Side-chain substitutions in a nanobody against a Streptomyces threonine synthase

The target was a protein annotated as threonine synthase from an unclassified Streptomyces, possibly just one domain of it. Its site combined a helical surface (D66, A69, L70, Y73, W74 and Q77) with loop residues (E40, R42, C46 to E49, I52, D53 and R82).

Target sequence: MDREDRIAEREQYGSLGTEVVCRVCGFHGGTYWHEGKPTELRCTCCGAESGIDDLAIPGDWHSVEDIRALRGYWAVQGGLWRLPEARPRDWDILKQFGNLPAEWR

The binder was a 125-residue nanobody, numbered sequentially along the chain rather than by an antibody scheme.

Starting sequence: QVQLVESGGGLVQAGGSLRLACIASGRTAIIFATAWFRQAPGKEREFVAAIRWINGRTYYGESVKGRFTISRDNAKNTVYLQMNRLKPEDTAVYFCAAVTRFVGRLYNEEDYEFWGQGTQVTVSS

Predicted structure:
Amino acid sequence: MDREDRIAEREQYGSLGTEVVCRVCGFHGGTYWHEGKPTELRCTCCGAESGIDDLAIPGDWHSVEDIRALRGYWAVQGGLWRLPEARPRDWDILKQFGNLPAEWR
Amino acid sequence: QVQLVESGGGLVQAGGSLRLACIASGRTAIIFATAWFRQAPGKEREFVAAIRWINGRTYYGESVKGRFTISRDNAKNTVYLQMNRLKPEDTAVYFCAAVTRFVGRLYNEEDYEFWGQGTQVTVSS
């Protein structure tokens, strides 16, 4: 079963609040999740899309490992920006990883 | 750069099966995803299926879900599309495509960097 085809069941992946940090790379690029629902925002930094590339169930180790695998791939390729014009001049990937909440690390 | 070569197309009766292969070669960065698209005469190119190399996750277009299976063989740099219960409407040129950068939506053809020349699949009634 393809996880993307179950968009209507995505409430289990959200939090009660608003998420403004990309679960994959840590970028503060807008609202990714709002009141348990994905906004479908594509991260301007790593390219991860809310509700597609960041699906994980809190406490589900396998789901969180998928996010970590995507982060690793992105980082190994040099942390390239999907939209380079949005990259801050003093950008630091390690500082950006510091934005990640513990549950998404 | 990556070169992609498709094989396995041909003529098959409705209800039958075919297996397409997409072989990647050339000097390149690690492939992030490989996908199949198809284009019937007079129609727009349509997403069929994709696989992410790093975790093996697969994605399918609605018209093929349950009938087609995408898979990979890491040792051969090859991605396969197993097509079962073929219908006349599956008749198309099938293209494999690959991307080496992270992309979120695997069904957008504009995100794919490298393309094969296509292989014809014809399903007769």

All structures here were computed, and every statement about binding is a prediction from a modeled interface, not a measurement. Each candidate was built on the best design so far, the baseline, and compared with it. The first baseline was the starting nanobody, which could not be placed reliably on the target.

Candidate 1 was R101K in CDR3, where the arginine had no assignable contacts. For this variant, we'd expect binding on par with the baseline's. Lysine kept the positive charge, the placement stayed uncertain, and the substitution was not retained.

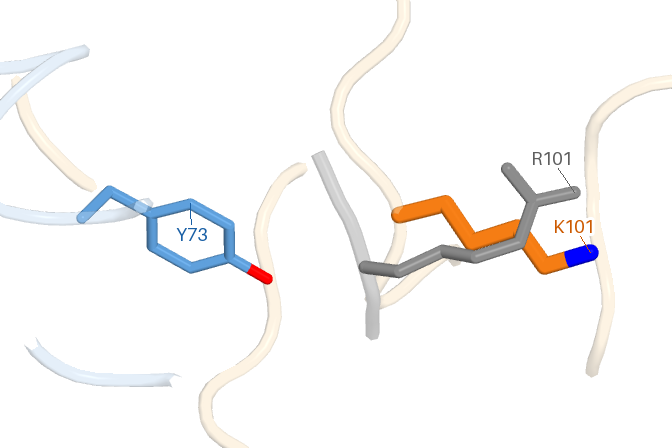
R101K near target Y73, with the old side chain in gray, the new one in orange and target residues in blue. These views use one predicted model apiece and draw its polar contacts as dashes; the discussion ignores those that don't recur across predictions.

Candidate 2, R52L, replaced a CDR2 arginine whose partners were likewise unknown. It was predicted to reduce affinity and was dropped. Leucine cannot form arginine's salt bridges, which may have mattered, but there was no dependable complex in which to check.

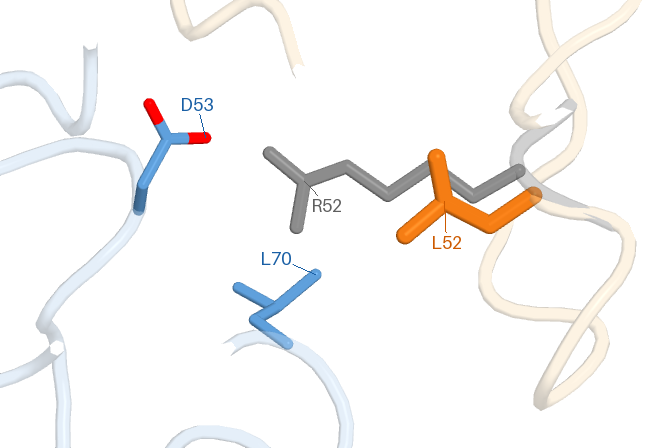
R52L with target D53 and L70.

Candidate 3 was R52L/D111G, changing a CDR2 arginine and a CDR3 aspartate, neither with known contacts. When it was modeled, the complex was destabilized. The binding mode stayed unresolved, and removing the acid evidently did not rescue R52L.

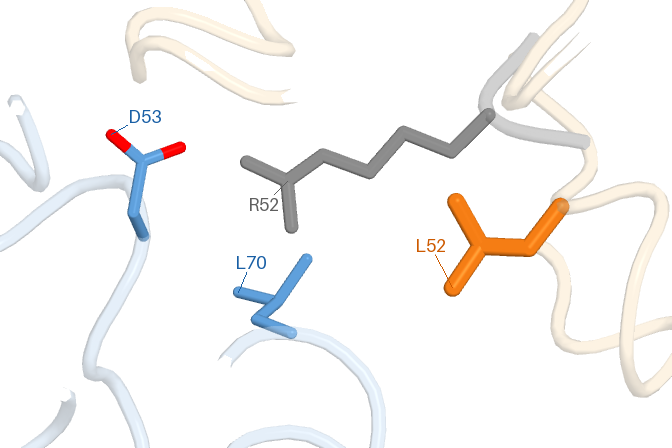
The R52L part of the pair, with target D53 and L70.

Candidate 4 was I54N, at a CDR2 isoleucine with no established partner. We'd expect it to bind more weakly than the baseline. No clear pose emerged, so a preference for nonpolar side chains here was only a guess.

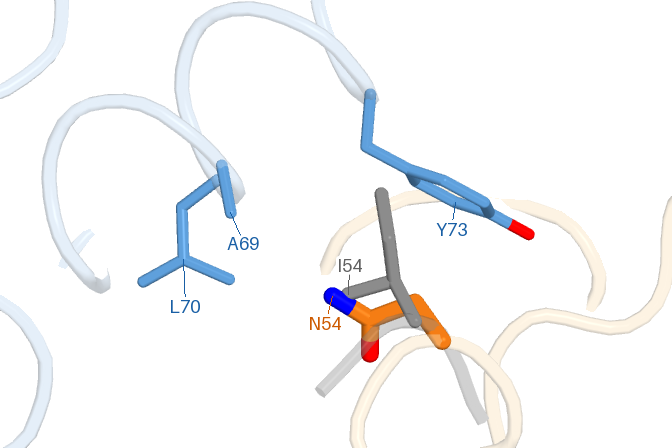
I54N with target A69, L70 and Y73.

Candidate 5, G104L, put a side chain on a CDR3 glycine whose surroundings were undefined. The predicted affinity fell. This variant also lacked a settled position, though glycine permits backbone angles that leucine disfavors, and the loop may have needed them.

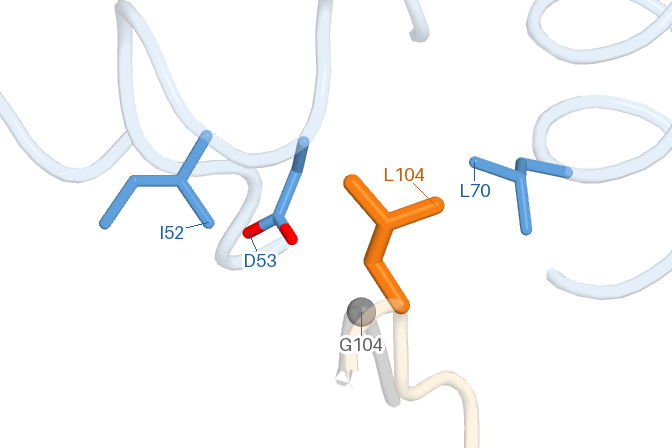
G104L with target I52, D53 and L70, the old binder overlaid on the new pose.

Candidate 6, G104Y, tried an aromatic ring at the same glycine. The modeled complex was less stable than the baseline's and still poorly defined. Both bulky replacements had lost, suggesting limited room or a need for flexibility. The starting sequence remained the baseline.

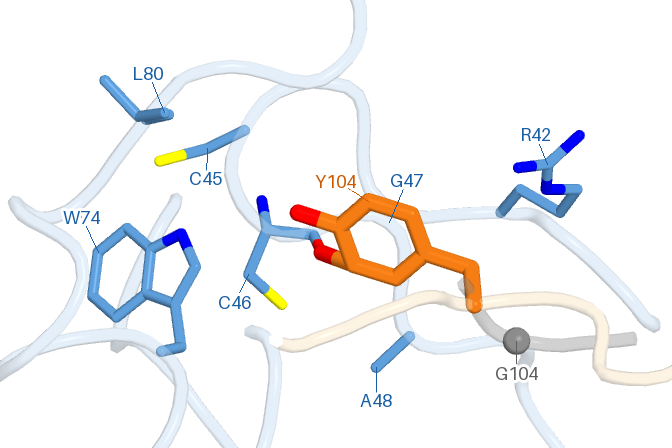
G104Y with target residues including R42, C46, G47, A48 and W74.

Candidate 7 was I30H in CDR1, where the isoleucine had no identifiable contacts. For this variant, we'd expect stronger binding than the baseline's. The nanobody now adopted a credible pose, with H30 making a backbone hydrogen bond with target Y73. A backbone bond does not itself explain a side-chain preference, but histidine may have suited the polar surroundings of target Y73 and Q77 better than isoleucine. I30H became the baseline.

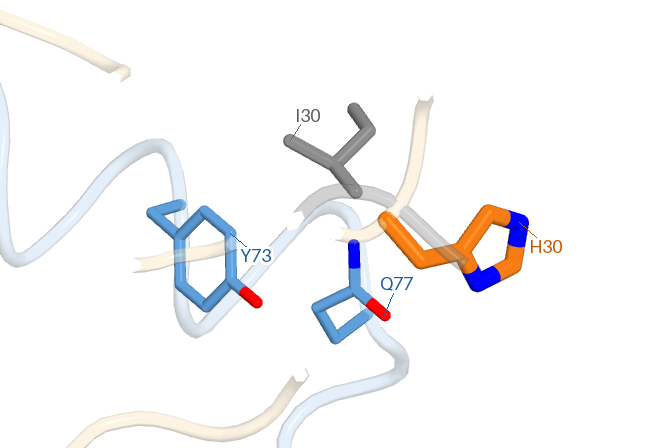
I30H with target Y73 and Q77.

Candidate 8 revisited G104L on this baseline, where the glycine grazed target I52 and D53. It was predicted to reduce affinity sharply, and the defined pose disappeared. With the backbone already so close to the target, a leucine probably either crowded the surface or bent the loop out of shape.

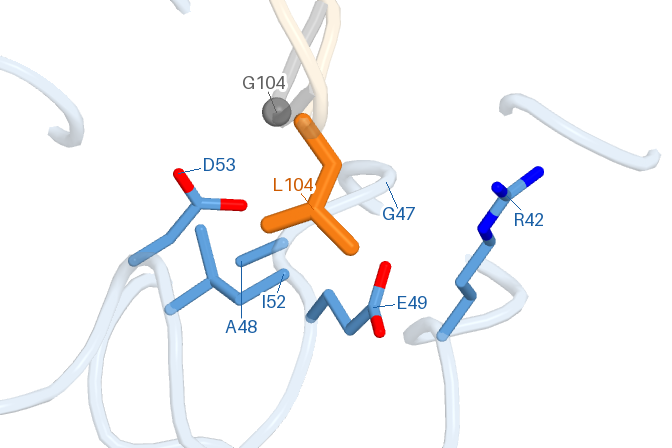
G104L overlaid on the earlier design's pose, with target R42, G47 to E49, I52 and D53.

Candidate 9 was R101M, at an arginine that made only slight contact with target Y73. When it was modeled, the complex was destabilized and could no longer be placed with confidence. Methionine keeps a long, flexible chain without the charge, but the arginine's marginal contact did not explain the loss.

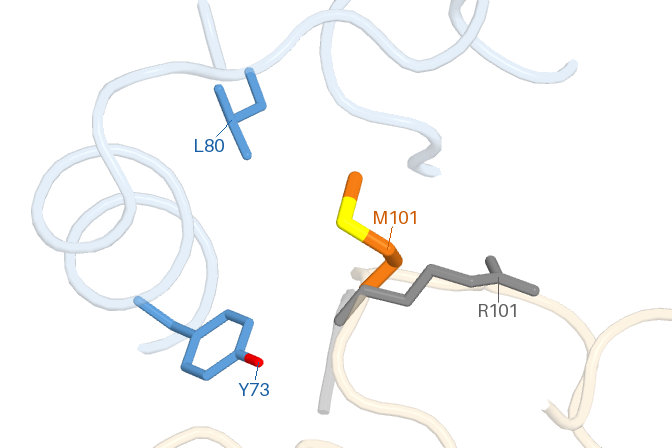
R101M with target Y73 and L80.

Candidate 10 was N55L/R101M. The CDR2 asparagine had brushed target D66, and the arginine had brushed target Y73. We'd expect weaker binding from the pair, which gave no reliable pose. R101M had already lost by itself on this baseline, so little could be concluded about N55L.

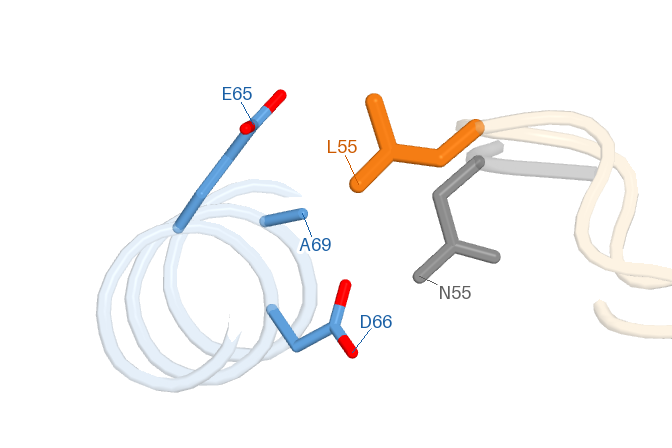
The N55L part of the pair, with target E65, D66 and A69.

Candidate 11, F32S, replaced a CDR1 phenylalanine that rested against target L70 and Y73. It was predicted to cut affinity greatly, and the binding mode dissolved. A small, polar serine cannot cover a leucine and a tyrosine ring as phenylalanine does, so the likely cause was lost hydrophobic packing.

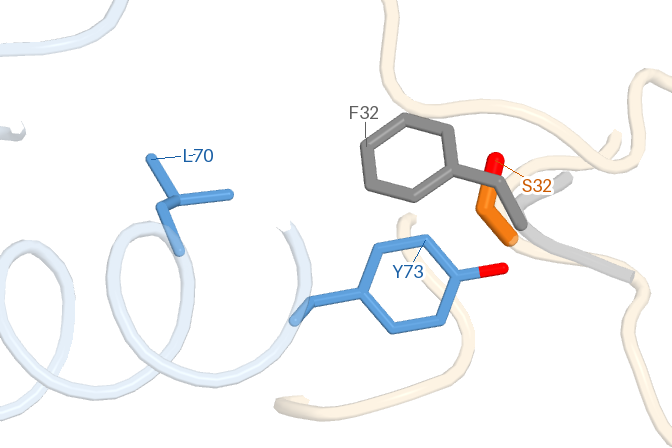
F32S with target L70 and Y73.

Candidate 12 was N108R, at a CDR3 asparagine with no consistent target contact. In the model, the stability of the complex was essentially unaffected. The arginine found no lasting partner either, as would fit a position outside the interface. The baseline still carried only I30H.

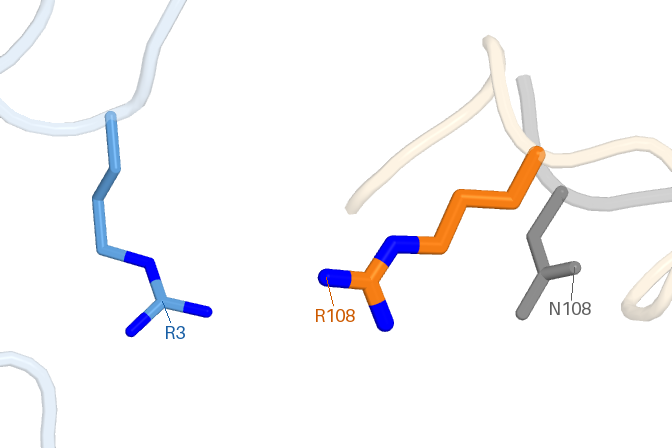
N108R with target R3.

Candidate 13 was F102I, at a CDR3 phenylalanine lying against target A48, D53, L70 and Y73. For this variant, we'd expect much stronger binding than the baseline's. The isoleucine kept target L70 and Y73 and met G47 in place of A48 and D53. Elsewhere, binder H30 settled against target Q77 and binder R105 gained a salt bridge with target E40, although binder R101 came close to the similarly charged target R42. The smaller, branched side chain plausibly fitted better between the target's loop and helix, letting neighboring residues seat. I30H/F102I became the baseline.

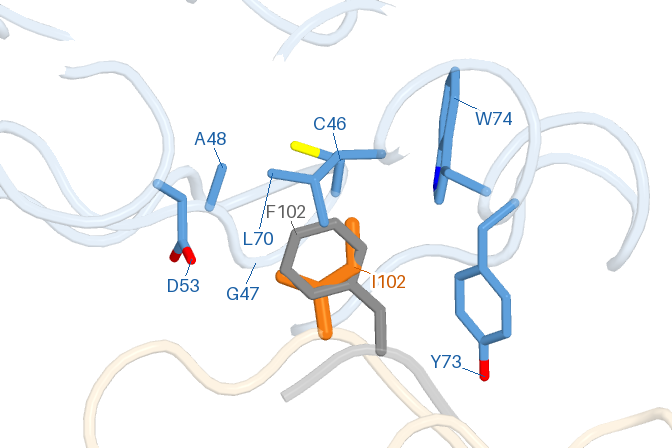
F102I with target C46 to A48, D53, L70, Y73 and W74.

Candidate 14, I54W, enlarged an isoleucine that sat on target A69, L70 and Y73. It was predicted to reduce affinity severely. Tryptophan kept those partners and reached target D66, but the surrounding contacts rearranged. Binder H30 and T100 lost their backbone hydrogen bonds with target Y73, and binder I102 lost its packing there. New backbone bonds, from binder A29 to target Q77 and binder I31 to target Y73, did not compensate, nor did binder F32 reaching target W74. The large ring probably pushed the nanobody out of its preferred fit.

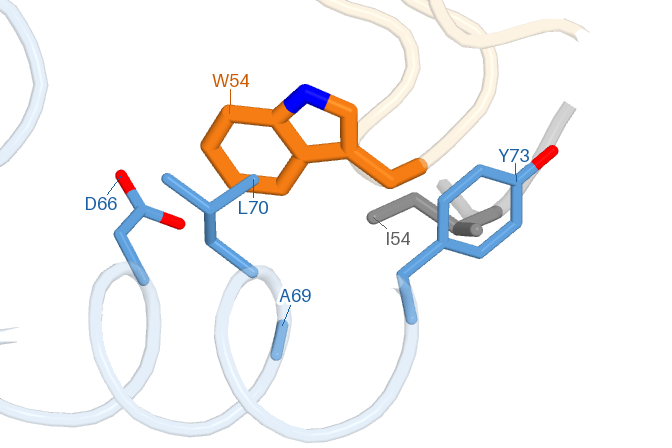
I54W with target D66, A69, L70 and Y73.

Candidate 15 was F32I/T100D. The phenylalanine had covered target L70 and Y73, and the CDR3 threonine had a backbone hydrogen bond with Y73. The modeled complex was strongly destabilized and had no trustworthy pose. Losing the ring, adding a charge beside a largely nonpolar patch, or both could have been responsible.

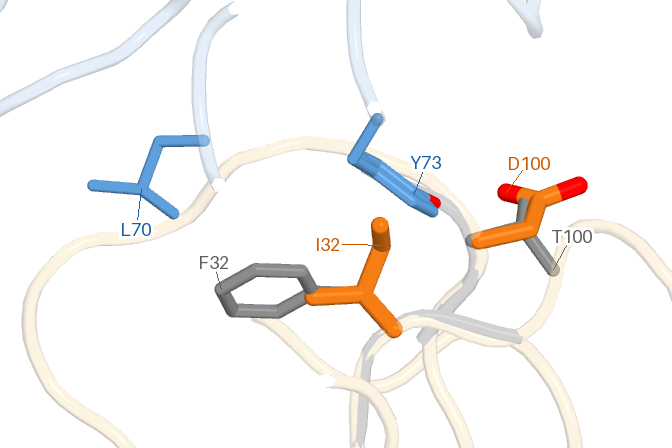
F32I/T100D overlaid on the earlier design's pose, with target L70 and Y73.

Candidate 16 was F32V/G104R, changing the same phenylalanine on target L70 and Y73 and the glycine skimming target I52 and D53. We'd expect far weaker binding, and again the placement became uncertain. The nearby target acids might seem inviting for arginine, but no benefit showed. The result fitted the earlier losses at both positions without separating them.

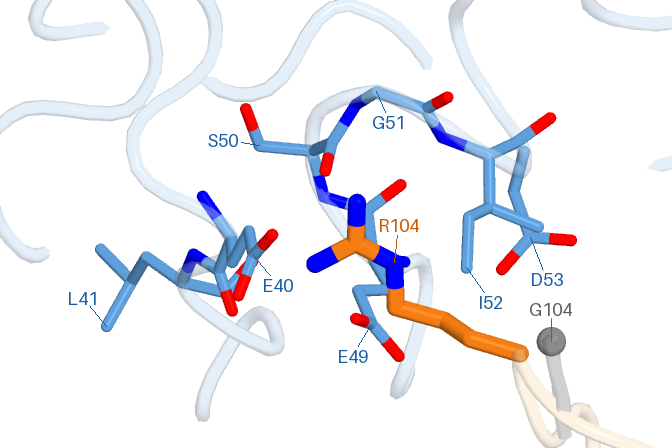
G104R overlaid on the earlier design's pose, with target residues including E40, E49, I52 and D53.

Candidate 17 was I54F/R105Y. The isoleucine had contacted target A69, L70 and Y73, while the CDR3 arginine formed salt bridges with target E40 and E49 and lay along E49 and I52. The pair was predicted to reduce affinity. F54 kept the same helical partners, and Y105 kept target I52 and hydrogen bonded to target R6, but the salt bridges were gone. Binder A29 also gained a backbone bond with target Q77, and binder I102 reached target W74. Lost charge pairing was a plausible cause, though extra bulk at binder position 54 could have contributed.

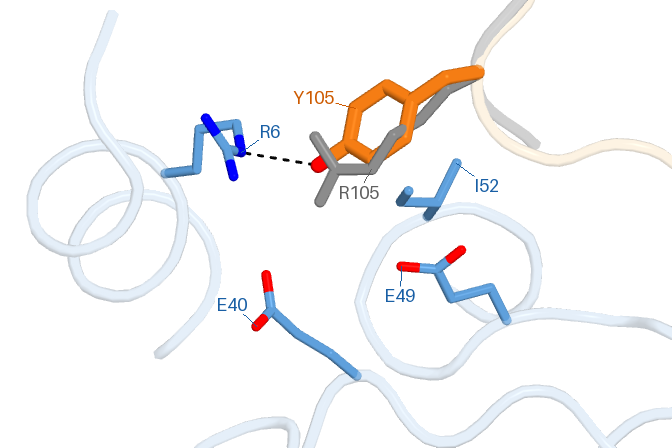
R105Y with target R6, E40, E49 and I52, the old binder overlaid on the new pose.

Candidate 18 was I54V/R101M. The isoleucine had rested on target A69, L70 and Y73, and the arginine sat near the positive charge of target R42. When the pair was modeled, the complex was stabilized. V54 retained target A69 and Y73, and M101 made a backbone hydrogen bond with Y73. Binder A29 gained a backbone bond with target Q77, and binder I102 added packing against target A48.

Removing charge repulsion and trimming the CDR2 side chain may both have helped, but neither was tested alone on this baseline. R101M had lost earlier, so any benefit from it presumably depended on F102I, which brought the like charges together, or on I54V. Both substitutions joined the baseline.

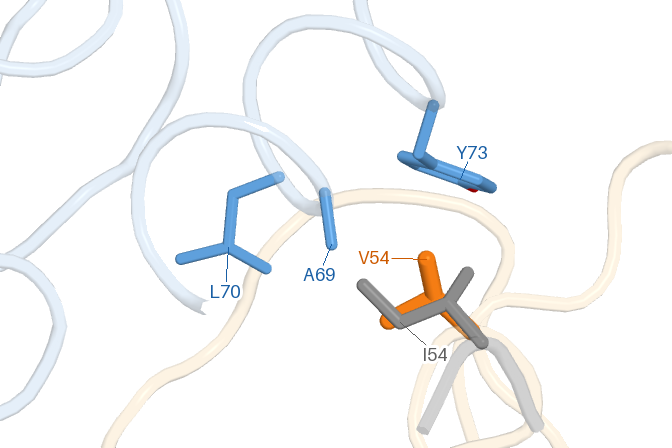
The I54V part of the pair, with target A69, L70 and Y73.

Candidate 19 was I31D, at a CDR1 isoleucine that only lightly touched target Y73. We'd expect much weaker binding than the baseline's. The aspartate's own contact was just as slight, but binder A29 and H30 lost their hydrogen bonds with target Q77, and binder V54 came off target Y73. Binder F32 gained a backbone bond with Y73, which was not enough. The isoleucine may have been supporting the shape of CDR1, a job poorly suited to a charged side chain.

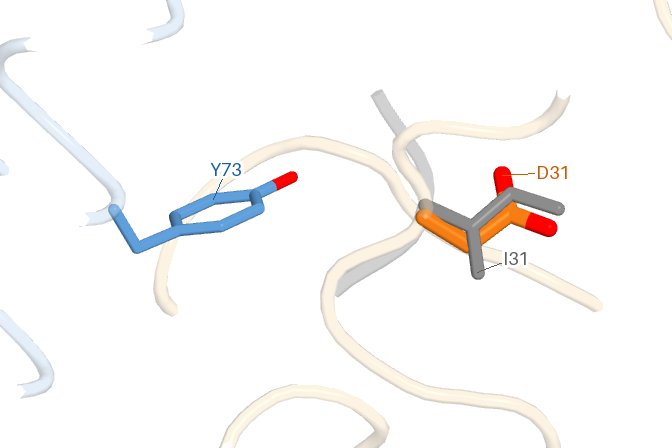
I31D with target Y73.

The best design overall was candidate 18, carrying I30H/I54V/R101M/F102I. It had a confidently modeled interface and was predicted to bind far better than the starting nanobody.

Final sequence: QVQLVESGGGLVQAGGSLRLACIASGRTAHIFATAWFRQAPGKEREFVAAIRWVNGRTYYGESVKGRFTISRDNAKNTVYLQMNRLKPEDTAVYFCAAVTMIVGRLYNEEDYEFWGQGTQVTVSS

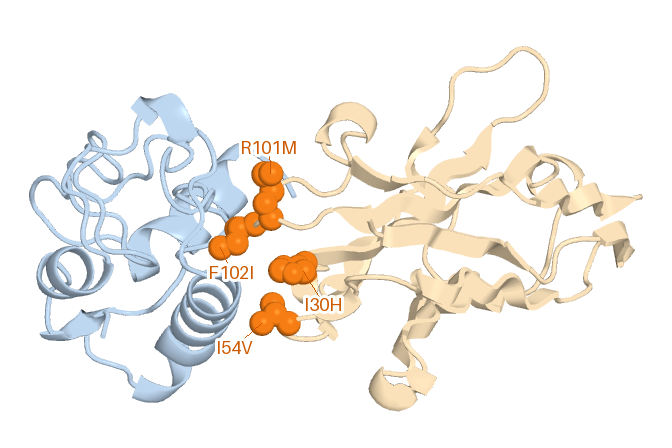
The whole final complex, with the target in pale blue, the binder in pale orange and side chains differing from the start as orange spheres.

Taken together, the predictions favored a binder organized around target Y73. Binder H30, T100 and M101 made backbone hydrogen bonds with it, while F32, V54 and I102 packed against it. The preferred side chains were a phenylalanine at binder position 32 to cover target L70 and Y73, a small aliphatic residue at 54 beside target A69, and isoleucine rather than phenylalanine at 102, where it also met target C46 to A48 and made a backbone bond with R42.

Around that core, the models favored polar partners: histidine at binder position 30, which joined A29 in bonding to target Q77, and arginines at 52 and 105 for target D53 and the E40/E49 pair, respectively. Neutral methionine at binder position 101 was favored only in the company of I54V and F102I.

The predictions argued against shrinking binder F32, putting tryptophan or asparagine at 54, adding bulk at G104, placing an acid at 31, or giving up the arginines that paired with the target's acids. They also favored leaving I31 and G104 in place despite how little either touched the target, since replacing them could disturb the wider interface.